# A nanobody against a Thermomonosporaceae DUF3107 domain-containing protein

Target sequence: MQVRIGVQNVPKELVVDTALSADEVQDALREALSGPDGVLVLKDRRAGRIVIPAGRVGYLEISEDEQRSVGFGTQYT

Starting nanobody: QVQLQESGGGLVQPGGSLRLSCAASGSVEYIASMGWYRQAPGKQRELVAAILRSGSAKYADSVKGRFTISRDNAKNTVYLQMNSLKPEDTAVYYCTARSLISDPDYWGQGTQVTVSS

Backbone model:
């Protein structure tokens, strides 16, 4: 699944290919924003660990137009 | 790395209850979600329940209303309360965790749950 990340003062969008579901990625951002000095951490399948200070994240674009992911699936309540 | 230790399995009569626990240790700060899969003999492994760090949960249709997943963030432990157990719930139950920083999911060794008269 691809996640596109806009970072403040970084003109190029960061693209991450993650094994996580959309709900897991969204929840990770929410958790990172809830504490002081939080960071968003994601593993890209090829490039390794990506670490962004949560306060510098402008947006995430999460695409679900691909095959549904394995594992815990895509929906939480 | 993350280690998962399940406990609470056993033998119970139909209609009975069990509570499974799974304690995570090691590099737990980046666990994105935890959950339970089960596998009965001759069947494929199936998702039972999963829970996010926020506490948001999902369930397989076959267990909705009977099973409840919960977590204790301070102990890095998830629980599966299994009520109104049926013989069809007989399986090995595996605790699983998905990580923000690691590609393969983590799996426990499994705990046997047997529902029999």
């Amino acid at each position: 699944m691809q996640v596109r990340i806009g970072v403040q003062n970084v003109p190029k969008e960061l693209v991450v290919d993650t094994a996580l579901s959309a709900d897991e990625v969204q929840d990770a951002l929410r958790e990172a924003l809830s504490g002081p000095d939080g960071v968003l951490v994601l593993k890209d399948r090829r490039a390794g660990r990506i670490v962004i200070p949560a306060g510098r994240v402008g947006y995430l674009e999460i695409s679900e137009d691909e095959q549904r992911s394995v594992g815990f699936g895509t929906q939480y309540t | 790395q993350v280690q998962l230790q399940e406990s609470g399995g056993g033998l119970v009569q139909p209609g009975g209850s069990l509570r499974l626990s799974c304690a995570a240790s090691g590099s737990v700060e980046y666990i994105a979600s935890m959950g339970w899969y089960r596998q009965a003999p001759g069947k494929q492994r199936e998702l039972v329940a999963a829970i996010l760090r926020s506490g948001s949960a999902k369930y397989a249709d076959s267990v909705k209303g009977r099973f409840t997943i919960s977590r204790d963030n301070a102990k890095n432990t998830v629980y599966l309360q299994m009520n109104s157990l049926k013989p069809e719930d007989t399986a090995v139950y595996y605790c699983t965790a998905r990580s923000l920083i690691s590609d393969p999911d983590y799996w426990g060794q499994g705990t046997q749950v047997t529902v029999s008269s």

The site on this DUF3107 protein spans an acidic helix (Asp23, Glu24, Asp27, Glu31), strands carrying Val41, Lys43 and Arg49, and loop residues including Ala19, Leu20 and Phe72. Numbering is sequential along each chain, with no antibody scheme.

All structures and binding effects here are computed, not measured. Each design is made from, and compared with, the best so far, called the parent sequence.

## CDR2 and the acidic helix

The first design carries L52I and R53Q. Leu52 lies against target Asp23, Glu24 and Asp27, while Arg53 forms a salt bridge with target Glu31 and a backbone hydrogen bond to Asp27. Predicted affinity worsens. Gln53 loses the salt bridge, and Ile52 reaches only Asp27, suggesting that a β-branched side chain covers this helix less well.

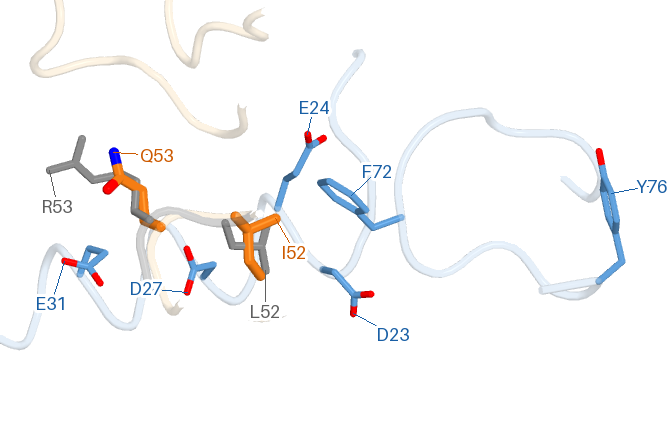
L52I and R53Q, with old side chains gray, new ones orange, and target residues including Asp23, Glu24, Asp27 and Glu31 blue. Throughout, dashed lines are the polar contacts of just the one model drawn; the text counts only contacts that most of the models share.

G35R and S54V replace a glycine that grazes target Phe72 and a serine whose backbone and hydroxyl both bond to target Asp27. Modelled engagement wanes sharply, and the nanobody cannot be placed reliably. Valine has no hydroxyl to offer, and arginine may crowd Phe72; either could be responsible.

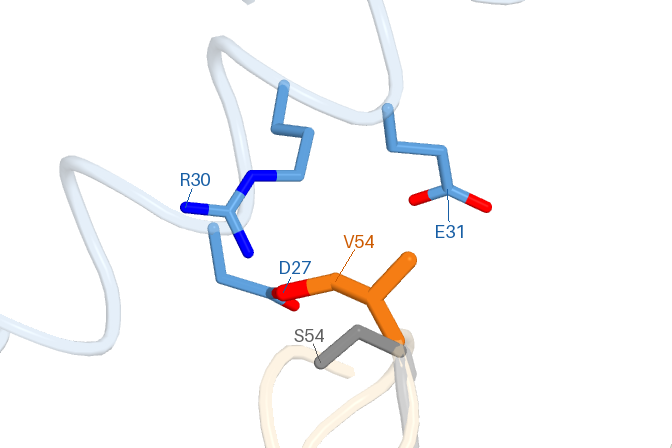
S54V beside target Asp27, Arg30 and Glu31.

## CDR3 and the flanking loops and strands

Next come S56R and R98K. Ser56 has no steady partner, whereas Arg98 pairs with target Glu24, rests on Phe72 and hydrogen-bonds to the Ala19 backbone. The predicted effect on binding is about neutral, and the parent sequence stays. Arg56 gains a salt bridge to target Asp23 and contacts with Tyr76 and Thr77. Lys98 touches target Leu20 and Glu24 without arginine's polar bonds, so gains and losses may cancel.

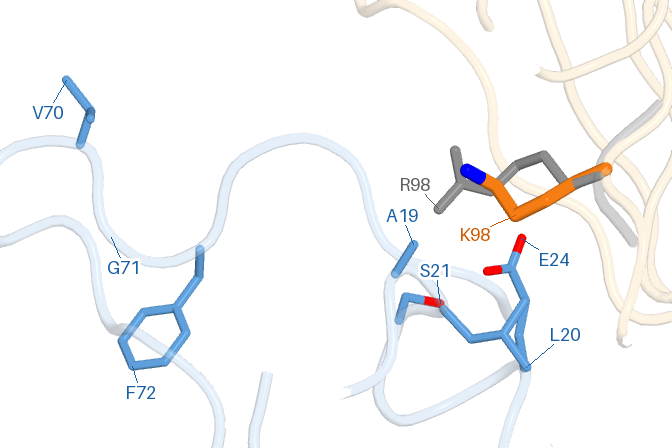
R98K among target Ala19, Leu20, Glu24 and Phe72.

L100Y and I101E alter CDR3, where Leu100 touches target Ala28 and bonds backbone to backbone with Lys43, and Ile101 leans on target Arg49. The pair is predicted to destabilize the complex severely. No dependable binding geometry emerges, so there is no sign that the glutamate pairs with Arg49. Tyrosine may simply be too bulky here.

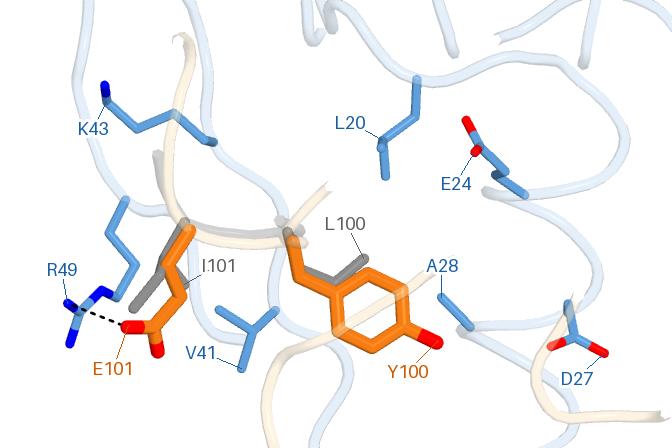
L100Y and I101E near target Ala28, Lys43 and Arg49.

## Around target Phe72 and the C-terminal tail

G35L and L52M change the glycine near target Phe72 and the leucine spanning target Asp23, Glu24 and Asp27. Computed affinity falls. Leu35 now meets Phe72 and Met52 keeps the helix contacts, but binder Arg53 loses its salt bridge. The added bulk may seat the nanobody less comfortably.

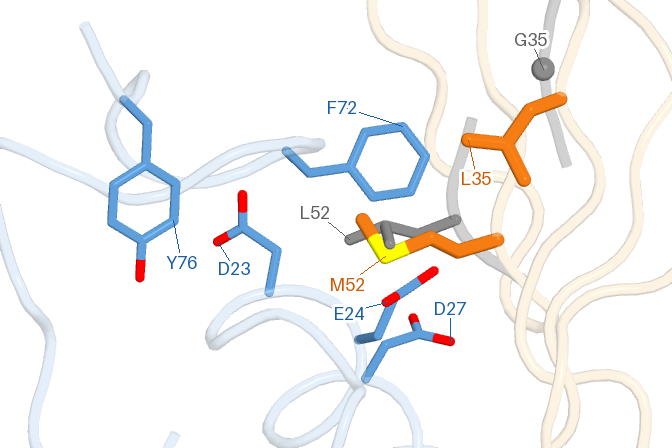
G35L and L52M with target Asp23, Glu24, Asp27 and Phe72.

Y30L and K58R replace a tyrosine resting on target Val41 and a lysine with no lasting contact. Predicted engagement weakens, and the model settles on no trustworthy arrangement. Losing the aromatic ring against Val41 is one possible cause.

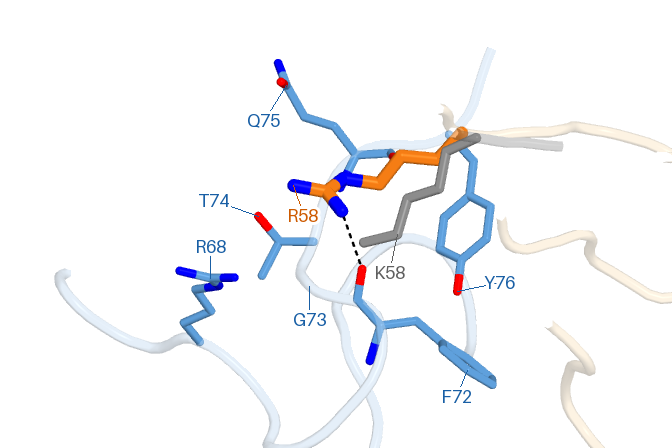
K58R near target Phe72, Thr74 and Tyr76.

R53K and S56G change the arginine that bonds to target Asp27 and Glu31 and a serine without a steady partner. The computed effect on binding is favorable, and this becomes the parent sequence. Lys53 keeps the backbone bond to Asp27 and lies against Glu31 without a salt bridge, so that bridge appears dispensable. Gly56 only brushes target Tyr76 and Thr77, but may let this tail approach the CDR2 backbone.

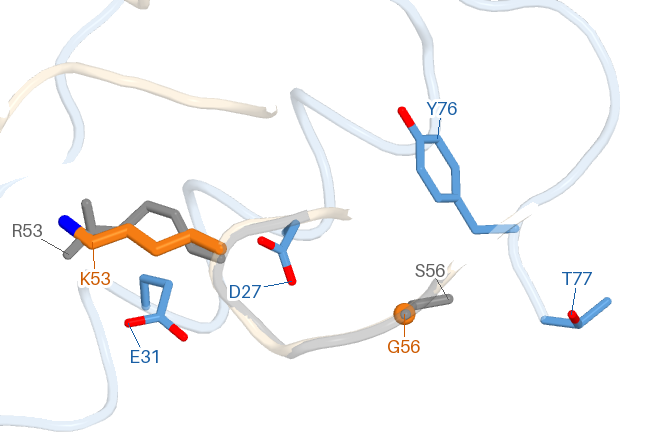
R53K and S56G with target Asp27, Glu31, Tyr76 and Thr77.

## The rim of the interface

A32T and D105P replace an alanine that skims target Leu20 and Asp27 and an aspartate with no stable contact. They destabilize the modelled complex. Thr32 meets target Glu24 and Pro105 finds no partner, while binder Tyr37 leaves target Phe72 and binder Ala57 loses its backbone bonds to target Thr77. The larger residue at 32 may nudge the interface apart elsewhere.

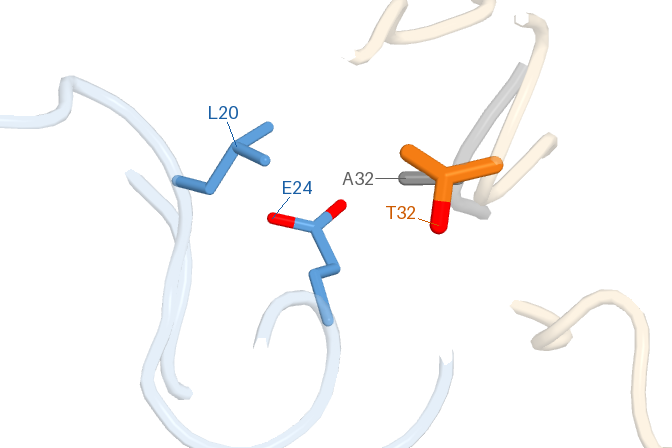
A32T beside target Leu20 and Glu24.

S102E and P104D add acids to CDR3, where Ser102 just reaches target Lys43 and Pro104 has no regular partner. Predicted affinity improves, and both edits join the parent sequence. The contacts stay as they were and do not explain this. Longer-range attraction to target Lys43 and Arg49 is plausible, as is a change in loop flexibility.

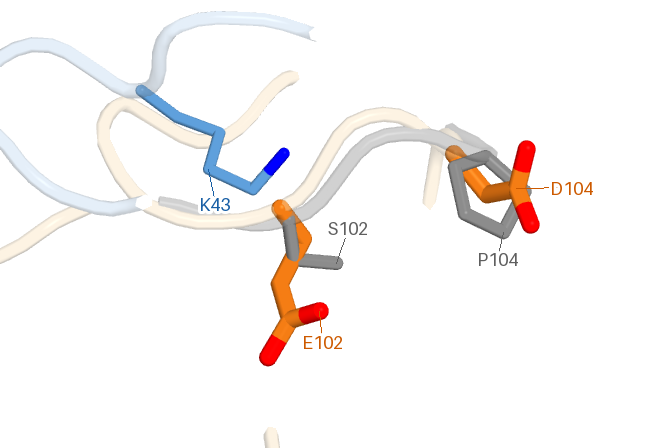
S102E and P104D with target Lys43.

G56H and S99G alter residues in light contact with the target, Gly56 at Tyr76 and Thr77, and Ser99 at Leu20. Computed engagement drops steeply, leaving no reliable placement. Histidine could crowd the tail, or glycine could loosen CDR3.

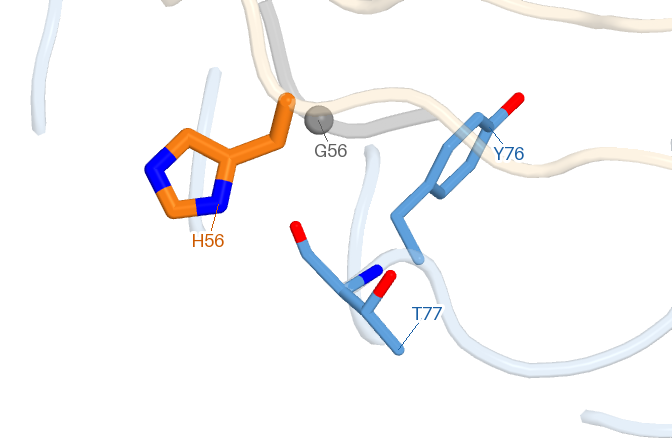
G56H near target Tyr76 and Thr77.

G56N and R98Q change that same glycine by the tail and the arginine bonded to target Ala19 and Glu24. The predicted effect is strongly detrimental, again without a credible structure. Glutamine cannot form a salt bridge, and the contrast with the earlier lysine design suggests that positive charge at binder position 98 matters, although Asn56 may contribute.

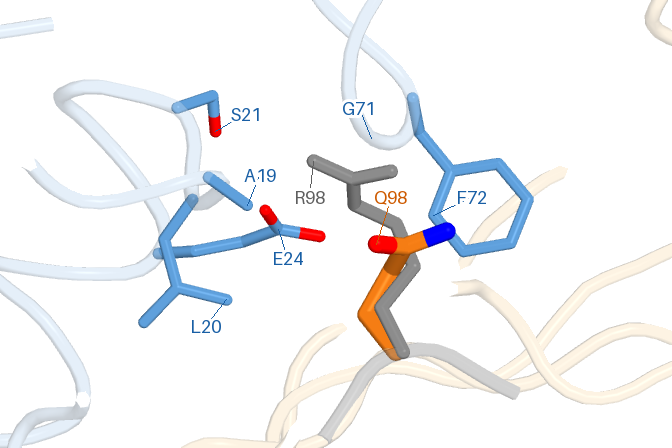
R98Q among target Ala19, Leu20, Glu24 and Phe72.

G56S and D104P restore two starting residues, replacing the glycine that brushes target Tyr76 and Thr77 and an aspartate without steady contacts. The reversal is expected to destabilize the complex. Neither restored residue holds on to the target. At least one of Gly56 and Asp104 therefore seems useful to the binder, probably indirectly.

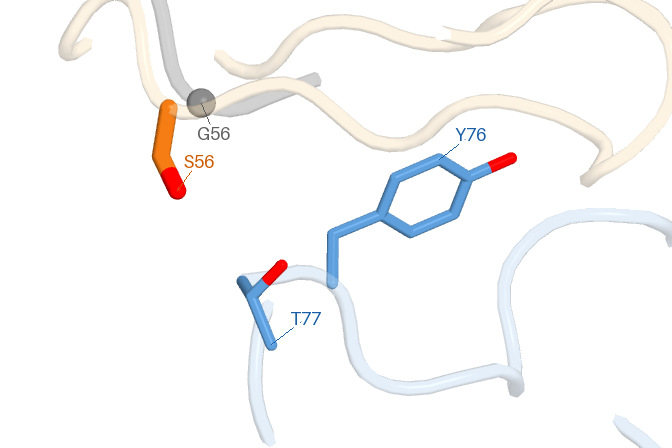
G56S beside target Tyr76 and Thr77.

## The helix face and target Leu20

S54W and D105P replace the serine hydrogen-bonded to target Asp27 and the unpartnered Asp105 of CDR3. Modelled affinity improves, and the parent sequence takes both edits. Trp54 keeps the backbone bond to Asp27, spreads over target Asp27, Arg30, Glu31 and Ser34, and hydrogen-bonds to Glu31. The backbone of binder Gly55 also bonds to Asp27. A broad ring with a hydrogen-bond donor suits this polar helix and is the likelier cause, since Pro105 makes no steady contact, but no design isolates it.

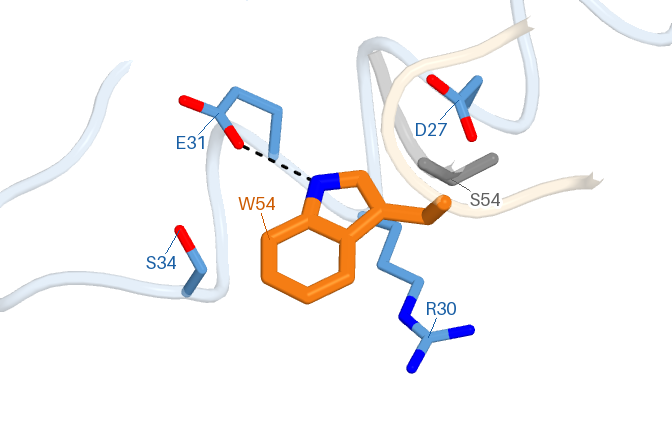
S54W with target Asp27, Arg30, Glu31 and Ser34.

A32W and S99V enlarge two residues beside target Leu20, which Ala32 now rests on and Ser99 grazes. Predicted engagement wanes greatly. Trp32 contacts target Leu20, Asp27, Ala28 and Glu31, but the nanobody shifts, and Val99 has no steady partner. Binder Ser33 loses target Glu24, and binder Leu52 loses target Asp23. The tryptophan probably acts as a wedge.

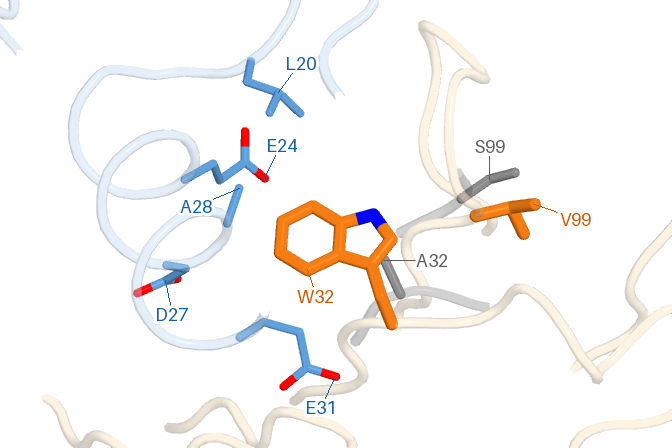
A32W and S99V near target Leu20, Glu24, Asp27, Ala28 and Glu31, with the old binder laid onto the new pose.

## CDR1 and CDR3 between helix and strands

L100F and I101L replace the leucine whose backbone bonds to target Lys43 and the isoleucine against target Arg49. The computed effect on binding is severely detrimental. Both interactions survive, and Phe100 adds contacts with target Leu20, Ala28 and Glu31. However, binder Ala32 comes off Leu20, and binder Arg98 no longer lies against target Glu24. The ring may gain its place at its neighbors' expense.

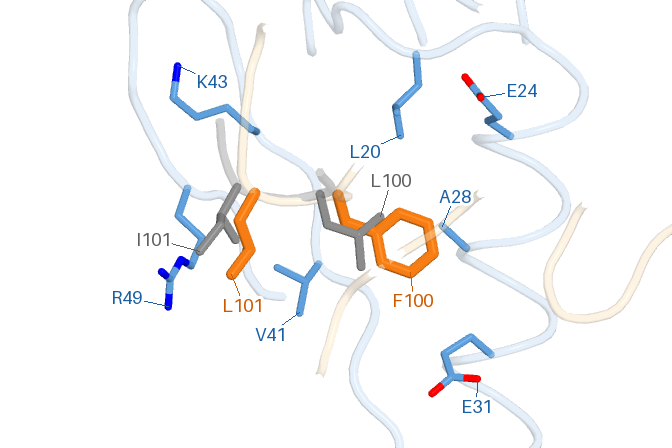
L100F and I101L with target Leu20, Ala28, Glu31, Lys43 and Arg49.

Y30H and S99D change residues that, in this parent sequence, lightly touch target Arg49 and Leu20, respectively. They greatly destabilize the predicted complex. His30 skims target Val41 and Asp99 stays near Leu20. Despite some gains elsewhere, binder Arg98 loses its bond to target Ala19, and binder Ala32 and Trp54 leave target Leu20 and Ser34. A carboxylate may be poorly suited beside a leucine and an acidic helix.

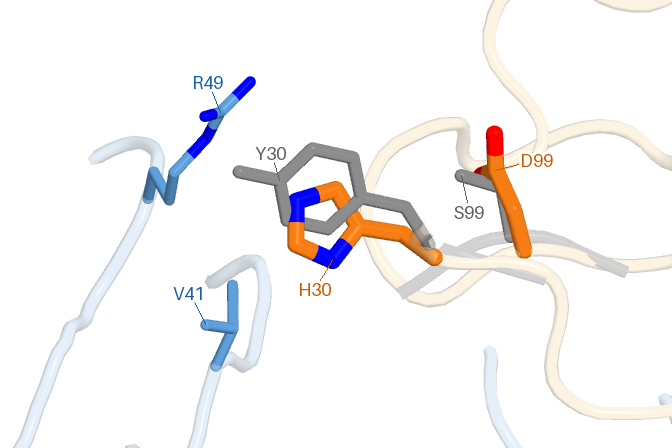
Y30H and S99D with target Val41 and Arg49.

S33A and L100A trim a serine that bonds to target Glu24 and touches Phe72, and the leucine backbone-paired with target Lys43. Expected affinity worsens. Ala33 keeps the packing but lacks the hydrogen bond, while Ala100 retains the backbone pairing. Some new contacts form elsewhere, but binder Trp54 leaves target Ser34, and binder Arg98 loses its bond to target Ala19 and its packing against Glu24. The trimmed side chains may have helped position that arginine.

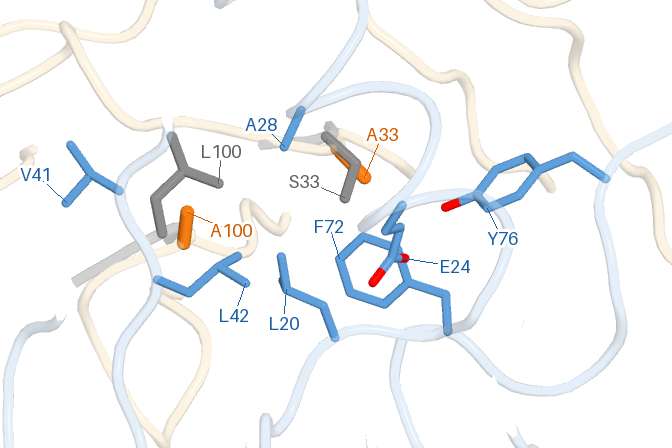
S33A and L100A among target Leu20, Glu24, Ala28 and Phe72.

## The interface as a whole

The best design carries R53K, S54W, S56G, S102E, P104D and D105P. It is predicted to bind far better than the start, with moderate confidence in the modelled interface.

Final nanobody: QVQLQESGGGLVQPGGSLRLSCAASGSVEYIASMGWYRQAPGKQRELVAAILKWGGAKYADSVKGRFTISRDNAKNTVYLQMNSLKPEDTAVYYCTARSLIEDDPYWGQGTQVTVSS

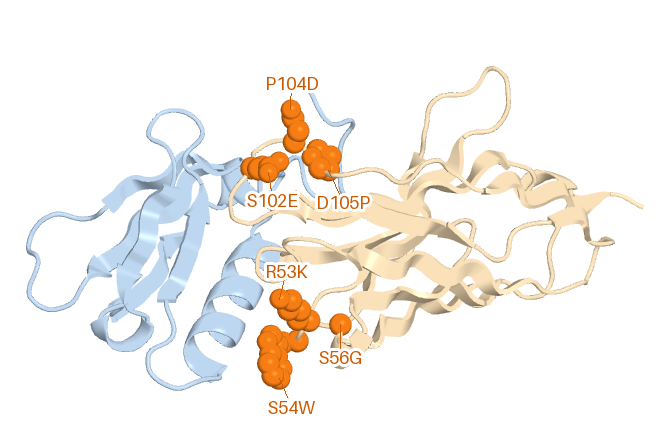
The final complex, with the target pale blue, the binder pale orange and side chains that differ from the start as orange spheres.

The predictions favor a binder that covers the acidic helix and supplies it with hydrogen-bond donors. In CDR2, that means leucine at 52, tryptophan at 54, and the backbone of residues 53 to 55 directed at target Asp27. Target Glu24 is best served by a small hydroxyl at binder position 33 and arginine at 98, which also reaches the target Ala19 backbone.

On either side, binder Leu47 and Ala50 give target Phe72 a nonpolar surface, and CDR3 meets the strands. There, the backbone of Leu100 and the carboxylate of Asp103 hold target Lys43, while Ile101 lies against target Arg49. Glycine at binder position 56 and acids at 102 and 104 are favored despite little direct contact.

The predictions disfavor designs with extra bulk at binder positions 32 or 35, aromatics at 100, replacements for Tyr30 or Ser99, or loss of the hydroxyl at 33 or the charge at 98. Because the edits come in pairs, these preferences remain inferences. Larger side chains seem to pay off when they add contacts while leaving the surrounding interactions in place.